User: The target is a porin family protein from Bacteroidales. Where on it does this nanobody sit?

Target sequence: MAMVRLRRKLHNILRVGYSISIAATFLLTIKPNIANCQWFVNTNGGVVYNVPLPLNIYQEGYPSIKMNAQFRTEPFTLPVYWAVQVGREGKNSQFASIEFIHHKLYLNNTNPTVSKFNVSHGFNMLIASYGYSWNEYSTSIGLGFVIAHPESEIREMEFGSSTDDWDMGYYLTGPVFAFSAKRNLYFANKVYGILGLKVTGAYARLPINQGHASFVNIAGHINFGIGVKL

Starting nanobody: DVQLVESGGGLVQAGGSLGLSCAASGTVRKIYIAGWYRQAPGKQREMVATSYKKAPPEYADSAKGRFTISRDNAKNTVYLQMNSLKPEDTAVYYCNYREYVKKGGGDNYWGQGTQVTVSS

In silico complex, binder last:
């Protein structure tokens, strides 16, 4: 029992470390036609709409459950929705970036069997993007991974609740795709405000007590924030 | 130390009825989640009915409308009333108790099983 728990903890740490290492490698391998120009960093809040889509639940020894999940995000309740992006502009109005999005999911349409299904401490998306800028506008596409902290109660069996149950609590759960369109409005030299739209599509497979749950999350984001050119 | 004893199995003709019971030895623990499973020859064990503490009972599709699970928490006993029995209900029936543990789903106890045979 203790050896199995230790191996699981190590496996999750290695998965998260591997994802971070992939992102860092991507940034280090971006080549001169992008690297000849400025770095930028921005931070954003947002509001989010989650498209209702099927949630599939498998628990060993029980029939599977399929339901149409309605998720809310609660972007201004702690822990809040936030995003940070670091990128580099190239010569031909091109740019590349890494973005970390702290997205959150709370299941709205619970029932007695699926009484809790939340990802409240992060449905985190680590996304590498490539894009095009013109004037104050930009668009980009990206691919990445979901790193999630699941909390559930299904068939009266809990997973991931309380402060100390999973000392890691984060799982690499699946891929994410993103499309983004932004407007930057400068109000000081190299400092700008951001208003943006983003669509994310993610597949996630999360652990639950005695099984796993899987779903697609398609979300529309309105982002607002501040950025700097370095 | 919890032991589960199933009773009520036997031979019955198609269309008949049979009542199963499963009593837990009188340990200090209360029934949390209780259920009935069955295993026919050459098949995997499958859930038949589950009784929850708070939620309504859950039934397999093959059992809905014919089987009823109930429990007596004072006696630590769970029952399965099986009506309109079919030959395909022939199997060894096992009871299962699950105790809640905050992490990991709790302890899981099985009985030795009782044979139910439905003749055509």
């Amino acid at each position: 029992m203790a050896m199995v728990r230790l191996r699981r903890k190590l496996h999750n740490i290695l998965r998260v470390g591997y994802s971070i290492s992939i992102a860092a490698t991507f940034l280090l391998t971006i080549k001169p036609n992008i690297a000849n120009c400025q770095w930028f960093v921005n931070t954003n809040g947002g509001v989010v709409y989650n498209v209702p889509l099927p949630l599939n639940i498998y628990q060993e020894g029980y029939p599977s459950i399929k339901m149409n999940a309605q998720f809310r995000t609660e972007p201004f309740t702690l822990p809040v929705y936030w995003a940070v992006q670091v990128g580099r502009e190239g010569k031909n109005s091109q740019f590349a970036s890494i973005e970390f999005i702290h997205h959150k999911l709370y299941l709205n349409n619970t029932n007695p069997t699926v009484s809790k299904f939340n990802v409240s401490h992060g449905f985190n998306m680590l996304i590498a993007s490539y894009g095009y800028s013109w004037n104050e506008y930009s668009t980009s596409i990206g691919l990445g991974f979901v790193i999630a902290h699941p909390e559930s109660e299904i068939r009266e069996m809990e997973f991931g609740s309380s402060t100390d149950d999973w000392d890691m609590g984060y799982y690499l759960t699946g891929p994410v795709f993103a499309f983004s369109a932004k407007r930057n409005l400068y109000f000081a030299n190299k400092v700008y405000g951001i208003l943006g739209l983003k669509v994310t599509g993610a597949y996630a497979r999360l652990p639950i007590n005695q099984g796993h749950a899987s779903f697609v999350n398609i979300a529309g984001h309105i982002n607002f924030g501040i950025g700097v050119k370095l | 130390d919890v032991q589960l004893v199933e009773s009520g199995g036997g031979l019955v003709q198609a269309g008949g009825s049979l009542g199963l019971s499963c009593a837990a030895s009188g340990t200090v623990r209360k029934i949390y989640i209780a259920g009935w499973y069955r295993q026919a020859p050459g098949k995997q064990r499958e859930m038949v009915a589950t009784s929850y503490k708070k939620a309504p009972p859950e039934y397999a599709d093959s059992a809905k409308g014919r089987f009823t699970i109930s429990r007596d928490n004072a006696k630590n006993t769970v029952y399965l009333q099986m009506n309109s029995l079919k030959p395909e209900d022939t199997a060894v029936y096992y009871c299962n108790y699950r105790e809640y543990v905050k992490k990991g789903g709790g302890d899981n106890y099985w009985g030795q099983g009782t044979q139910v045979t439905v003749s055509s």

Expert: It sits on target loops and strands around Gly61 to Pro63, Pro112, and Glu153 to Glu158. Numbering is sequential along each chain, rather than by an antibody scheme. All structures and outcomes here are a model's predictions, plausible but unconfirmed by experiment.

User: What happens if the binder has tyrosine in place of Lys53, valine in place of Arg98 and phenylalanine in place of Tyr100?

Expert: The modelled interaction gets much weaker. Originally, Lys53's backbone hydrogen-bonds to target Glu156, Arg98 rests against target Met157, and Tyr100 hydrogen-bonds to target Glu158. The variant has no reliable pose, so the cause is unclear.

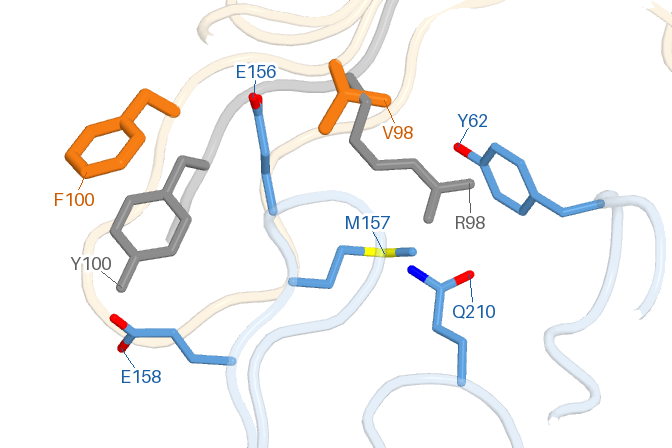
Phenylalanine in place of Tyr100 and valine in place of Arg98 near target Met157 and Glu158, with old side chains gray, new ones orange and target residues blue. Only one of the repeated predictions is pictured each time, with dashes for its possible hydrogen bonds; the description keeps to bonds found in a majority of the models.

User: And arginine in place of Tyr32, with lysine in place of Tyr100?

Expert: The computed effect is about neutral. Arg32 forms salt bridges to target Glu153 and Glu156, where tyrosine only grazed Glu156. Lys100 replaces the hydrogen bond to target Glu158 with a salt bridge, but Arg98 loses its packing. Exposed salt bridges may barely repay the cost of displacing water. The starting design stays.

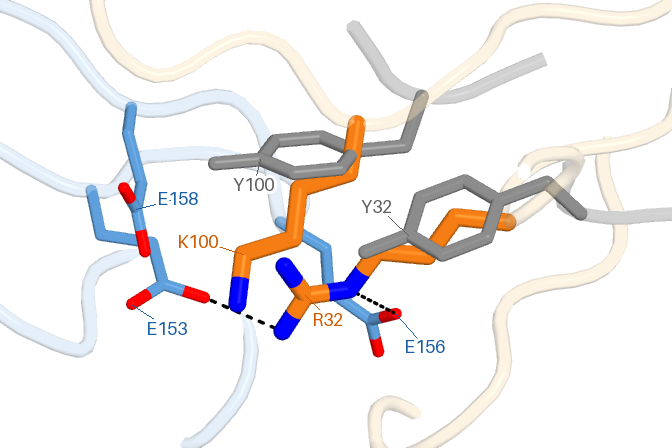
Lysine in place of Tyr100 and arginine in place of Tyr32, with target Glu153, Glu156 and Glu158.

User: What about asparagine in place of Lys53 and isoleucine in place of Tyr100?

Expert: This step is computed to be favorable and becomes the best design so far. Asn53 keeps the backbone bond to target Glu156 and adds another through its amide, while binder Lys54 gains packing there. Ile100 gives up the bond to target Glu158, which therefore seems dispensable. Neither mutation can take the credit alone.

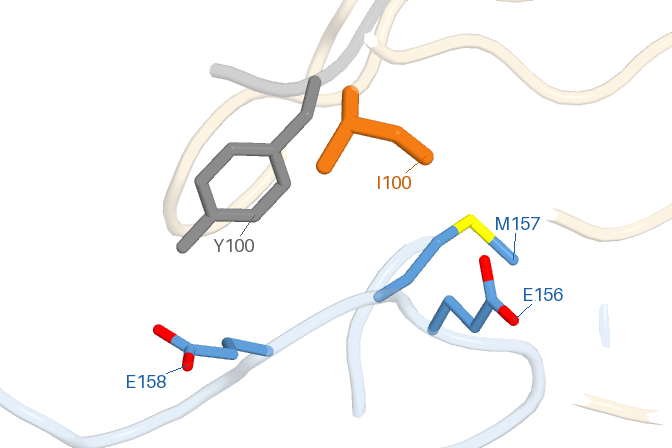
Isoleucine in place of Tyr100, near target Glu156, Met157 and Glu158.

User: From there, tyrosine in place of Ile33 and leucine in place of Tyr52?

Expert: The pair is computed to be strongly unfavorable and is dropped. Tyr33 packs against target Tyr62, which isoleucine only brushed. Leu52 still touches target Arg155, but loses the hydrogen bond to it and the packing on target Glu156. A flat ring may span those neighbors better.

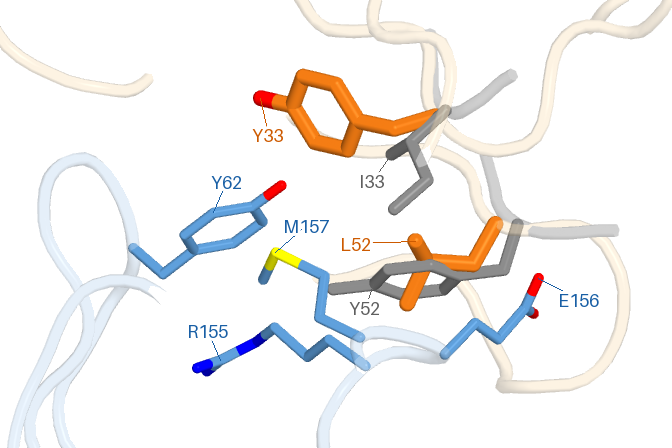
Leucine in place of Tyr52 and tyrosine in place of Ile33, with target Tyr62, Arg155 and Glu156.

User: How about glutamine in place of both Glu58 and Gly104?

Expert: The modelled interaction weakens sharply, leaving no dependable pose. Gly104 hardly touched target Asn209, whereas Glu58 formed a salt bridge with target Arg155. Neutral glutamine cannot supply that charge, a plausible but unisolated cause.

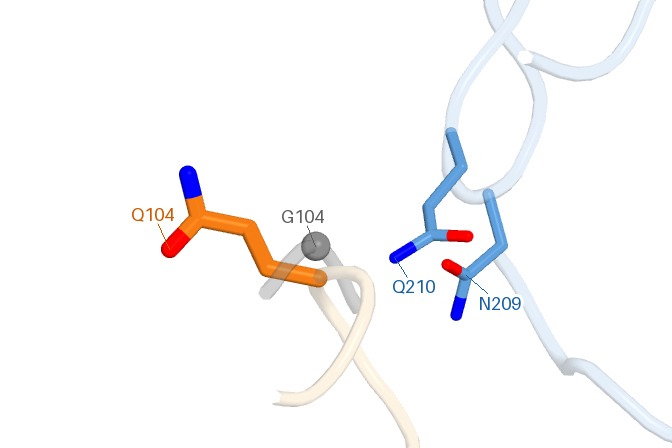
Glutamine in place of Gly104, near target Asn209 and Gln210.

User: Leucine in place of Thr50, histidine in place of Tyr52 and tyrosine in place of Gly104?

Expert: Together they are computed to be highly unfavorable. Leu50 packs more fully against target Tyr62, and Tyr104, like glycine, only skims target Asn209. His52 keeps packing on target Arg155 but loses its hydrogen bond and its contact with target Glu156. Asn53's added bond also goes, so a loosened hold on Glu156 may be responsible.

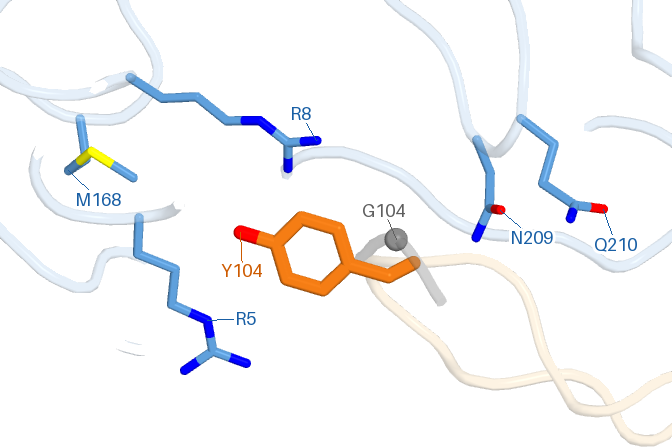
Tyrosine in place of Gly104, near target Asn209 and Gln210.

User: Valine in place of Tyr52, threonine in place of Glu58 and proline in place of Ile100?

Expert: A far weaker modelled interaction results, with no trustworthy pose. Ile100 made little contact, but the other mutations remove both the ring and the charge that engaged target Arg155, which probably matters more.

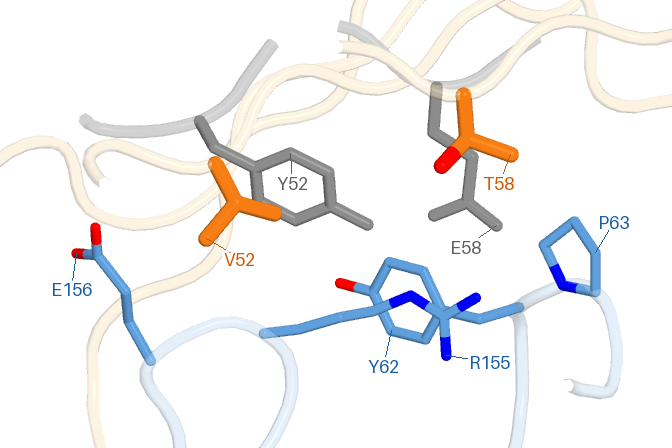
Valine in place of Tyr52 and threonine in place of Glu58, with target Arg155 and Glu156.

User: Threonine in place of Lys103 and glutamate in place of Gly104?

Expert: The modelled interaction is essentially unchanged, so neither is kept. Thr103, like lysine, makes only glancing contacts. Glu104 gains a salt bridge to target Arg8 and packing on target Phe159, yet these additions in CDR3 bring no net benefit.

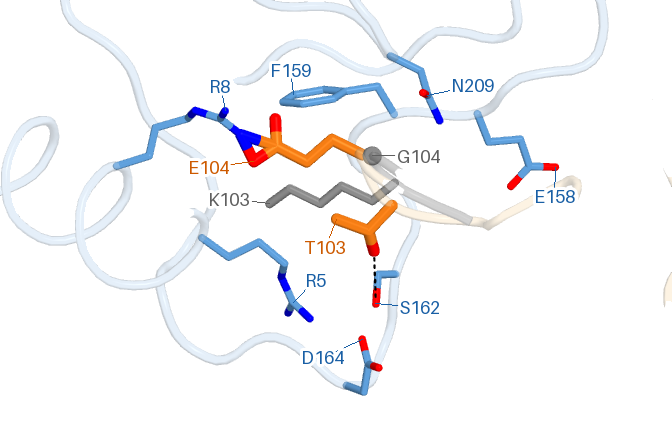
Threonine in place of Lys103 and glutamate in place of Gly104, with target Arg8 and Phe159.

User: Lysine in place of Ile31, phenylalanine in place of Tyr52 and arginine in place of Lys54?

Expert: The modelled interaction gets stronger, making this the best design so far. Phe52 loses the hydrogen bond to target Arg155 but packs against target Tyr62 as well as Arg155 and Glu156, suggesting the ring matters more than the hydroxyl. Arg54 keeps lysine's contacts with Glu156 and adds a salt bridge to target Glu153. Position 31 has no lasting contact either way. All three carry forward, their separate contributions unknown.

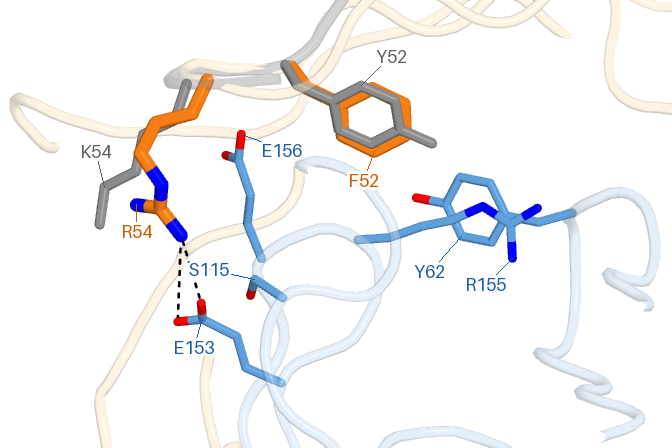
Phenylalanine in place of Tyr52 and arginine in place of Lys54, with target Tyr62, Glu153, Arg155 and Glu156.

User: Tyrosine in place of Asn53, leucine in place of Pro56 and valine in place of Ile100?

Expert: This step is computed to be very unfavorable. Tyr53 retains only the backbone bond to target Glu156, and Leu56 loses proline's packing on target Pro112. Val100 remains marginal. Rigid proline may also help shape CDR2.

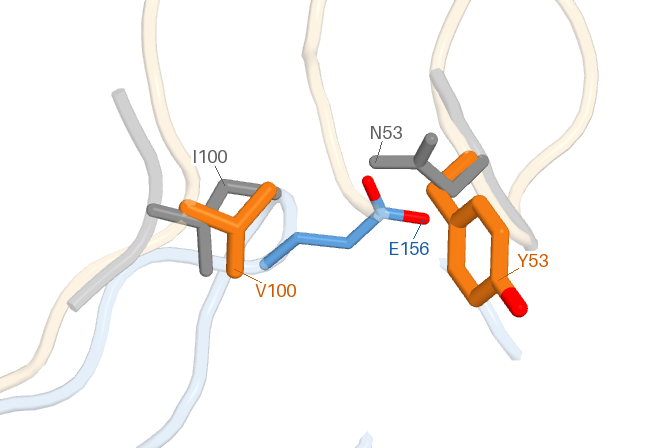
Tyrosine in place of Asn53 and valine in place of Ile100, with target Glu156.

User: Lysine in place of Phe52, glycine in place of Asn53 and arginine in place of Lys102?

Expert: The modelled interaction gets much weaker, and no convincing pose emerges. Lys102 was peripheral, so the likelier causes are losing the ring against target Arg155 and the amide bonded to target Glu156.

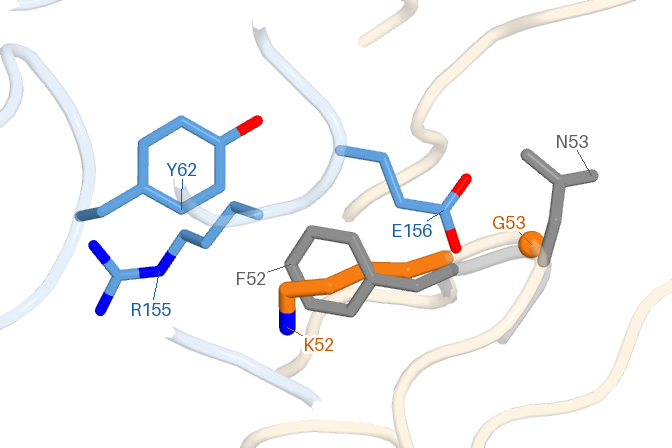
Lysine in place of Phe52 and glycine in place of Asn53, with target Tyr62, Arg155 and Glu156.

User: Asparagine in place of Gly106 and isoleucine in place of Asp107?

Expert: The computed outcome hardly moves, and the best design so far stands. Neither original residue had a steady contact, nor does Ile107. Asn106 gains a hydrogen bond to target Asn209, perhaps offset by binder Tyr37 losing its hold on target Gly61.

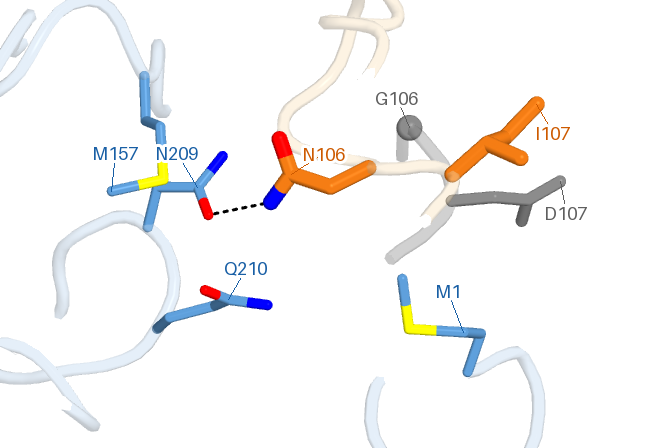
Asparagine in place of Gly106 and isoleucine in place of Asp107, near target Asn209 and Gln210.

User: Glutamate in place of Phe52, and arginine in place of both Glu58 and Ile100?

Expert: These are computed to be markedly unfavorable, with no credible pose. The ring and the salt bridge to target Arg155 are both removed. Charge repulsion could contribute too, with Arg58 near Arg155 and Glu52 near target Glu156.

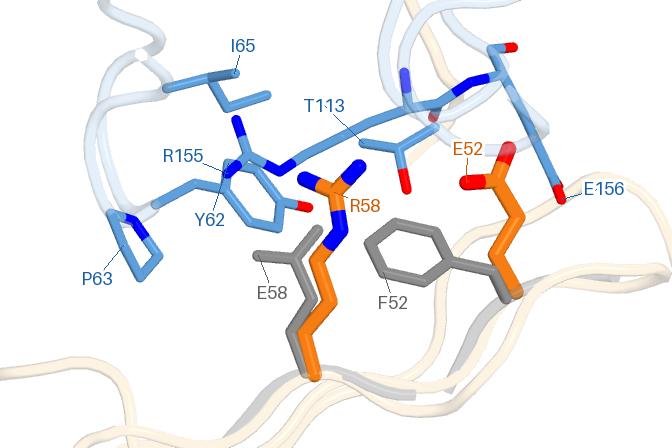
Arginine in place of Glu58 and glutamate in place of Phe52, laid onto the earlier design's pose beside target Arg155 and Glu156.

User: Threonine in place of Phe52 and histidine in place of Ala55?

Expert: The modelled interaction becomes far weaker. Thr52 hydrogen-bonds to target Glu156 but no longer reaches target Tyr62 or Arg155. His55 packs more widely, yet loses alanine's backbone bond to Glu156, and Asn53's added bond disappears. Bulk at 55 may disturb the loop's fit.

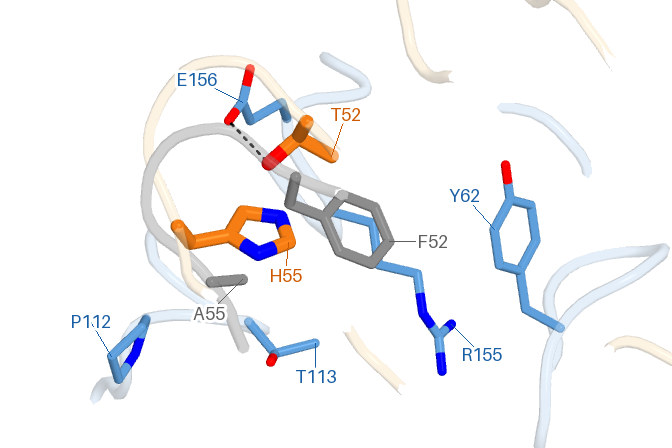
Histidine in place of Ala55 and threonine in place of Phe52, with target Tyr62, Pro112, Arg155 and Glu156.

User: Which design is best overall, and what does this target want?

Expert: The best carries Lys31, Phe52, Asn53, Arg54 and Ile100. It is predicted to bind better than the start, with moderate confidence in its interface.

Final nanobody: DVQLVESGGGLVQAGGSLGLSCAASGTVRKKYIAGWYRQAPGKQREMVATSFNRAPPEYADSAKGRFTISRDNAKNTVYLQMNSLKPEDTAVYYCNYREIVKKGGGDNYWGQGTQVTVSS

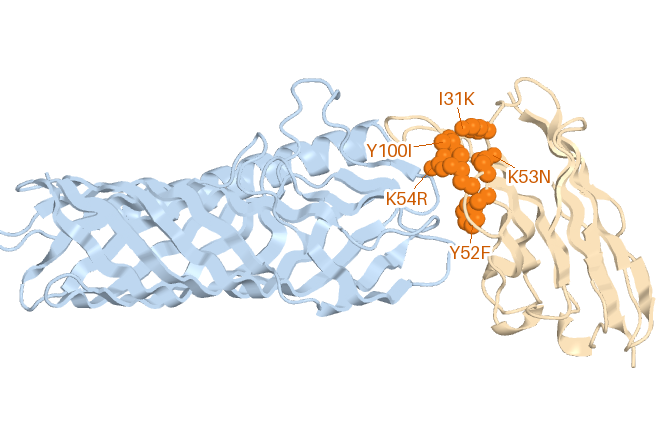
The whole final complex, target pale blue and binder pale orange, with side chains that differ from the start as orange spheres.

The predictions favor an interface centered on CDR2: phenylalanine or tyrosine at binder position 52 and glutamate at 58 against target Arg155, a small amide at 53 for target Glu156, and arginine at 54 reaching target Glu153. Compact Ala55 and Pro56 fit against target Pro112, while binder Tyr37, Met47, Thr50 and Arg98 cover target Gly61 to Pro63.

Extra CDR3 contacts bring little predicted gain. The mutations to avoid appear to be those that remove the six-membered ring at 52 or the charge at 58, or add bulk at 53, 55 or 56, though each is seen only alongside other mutations.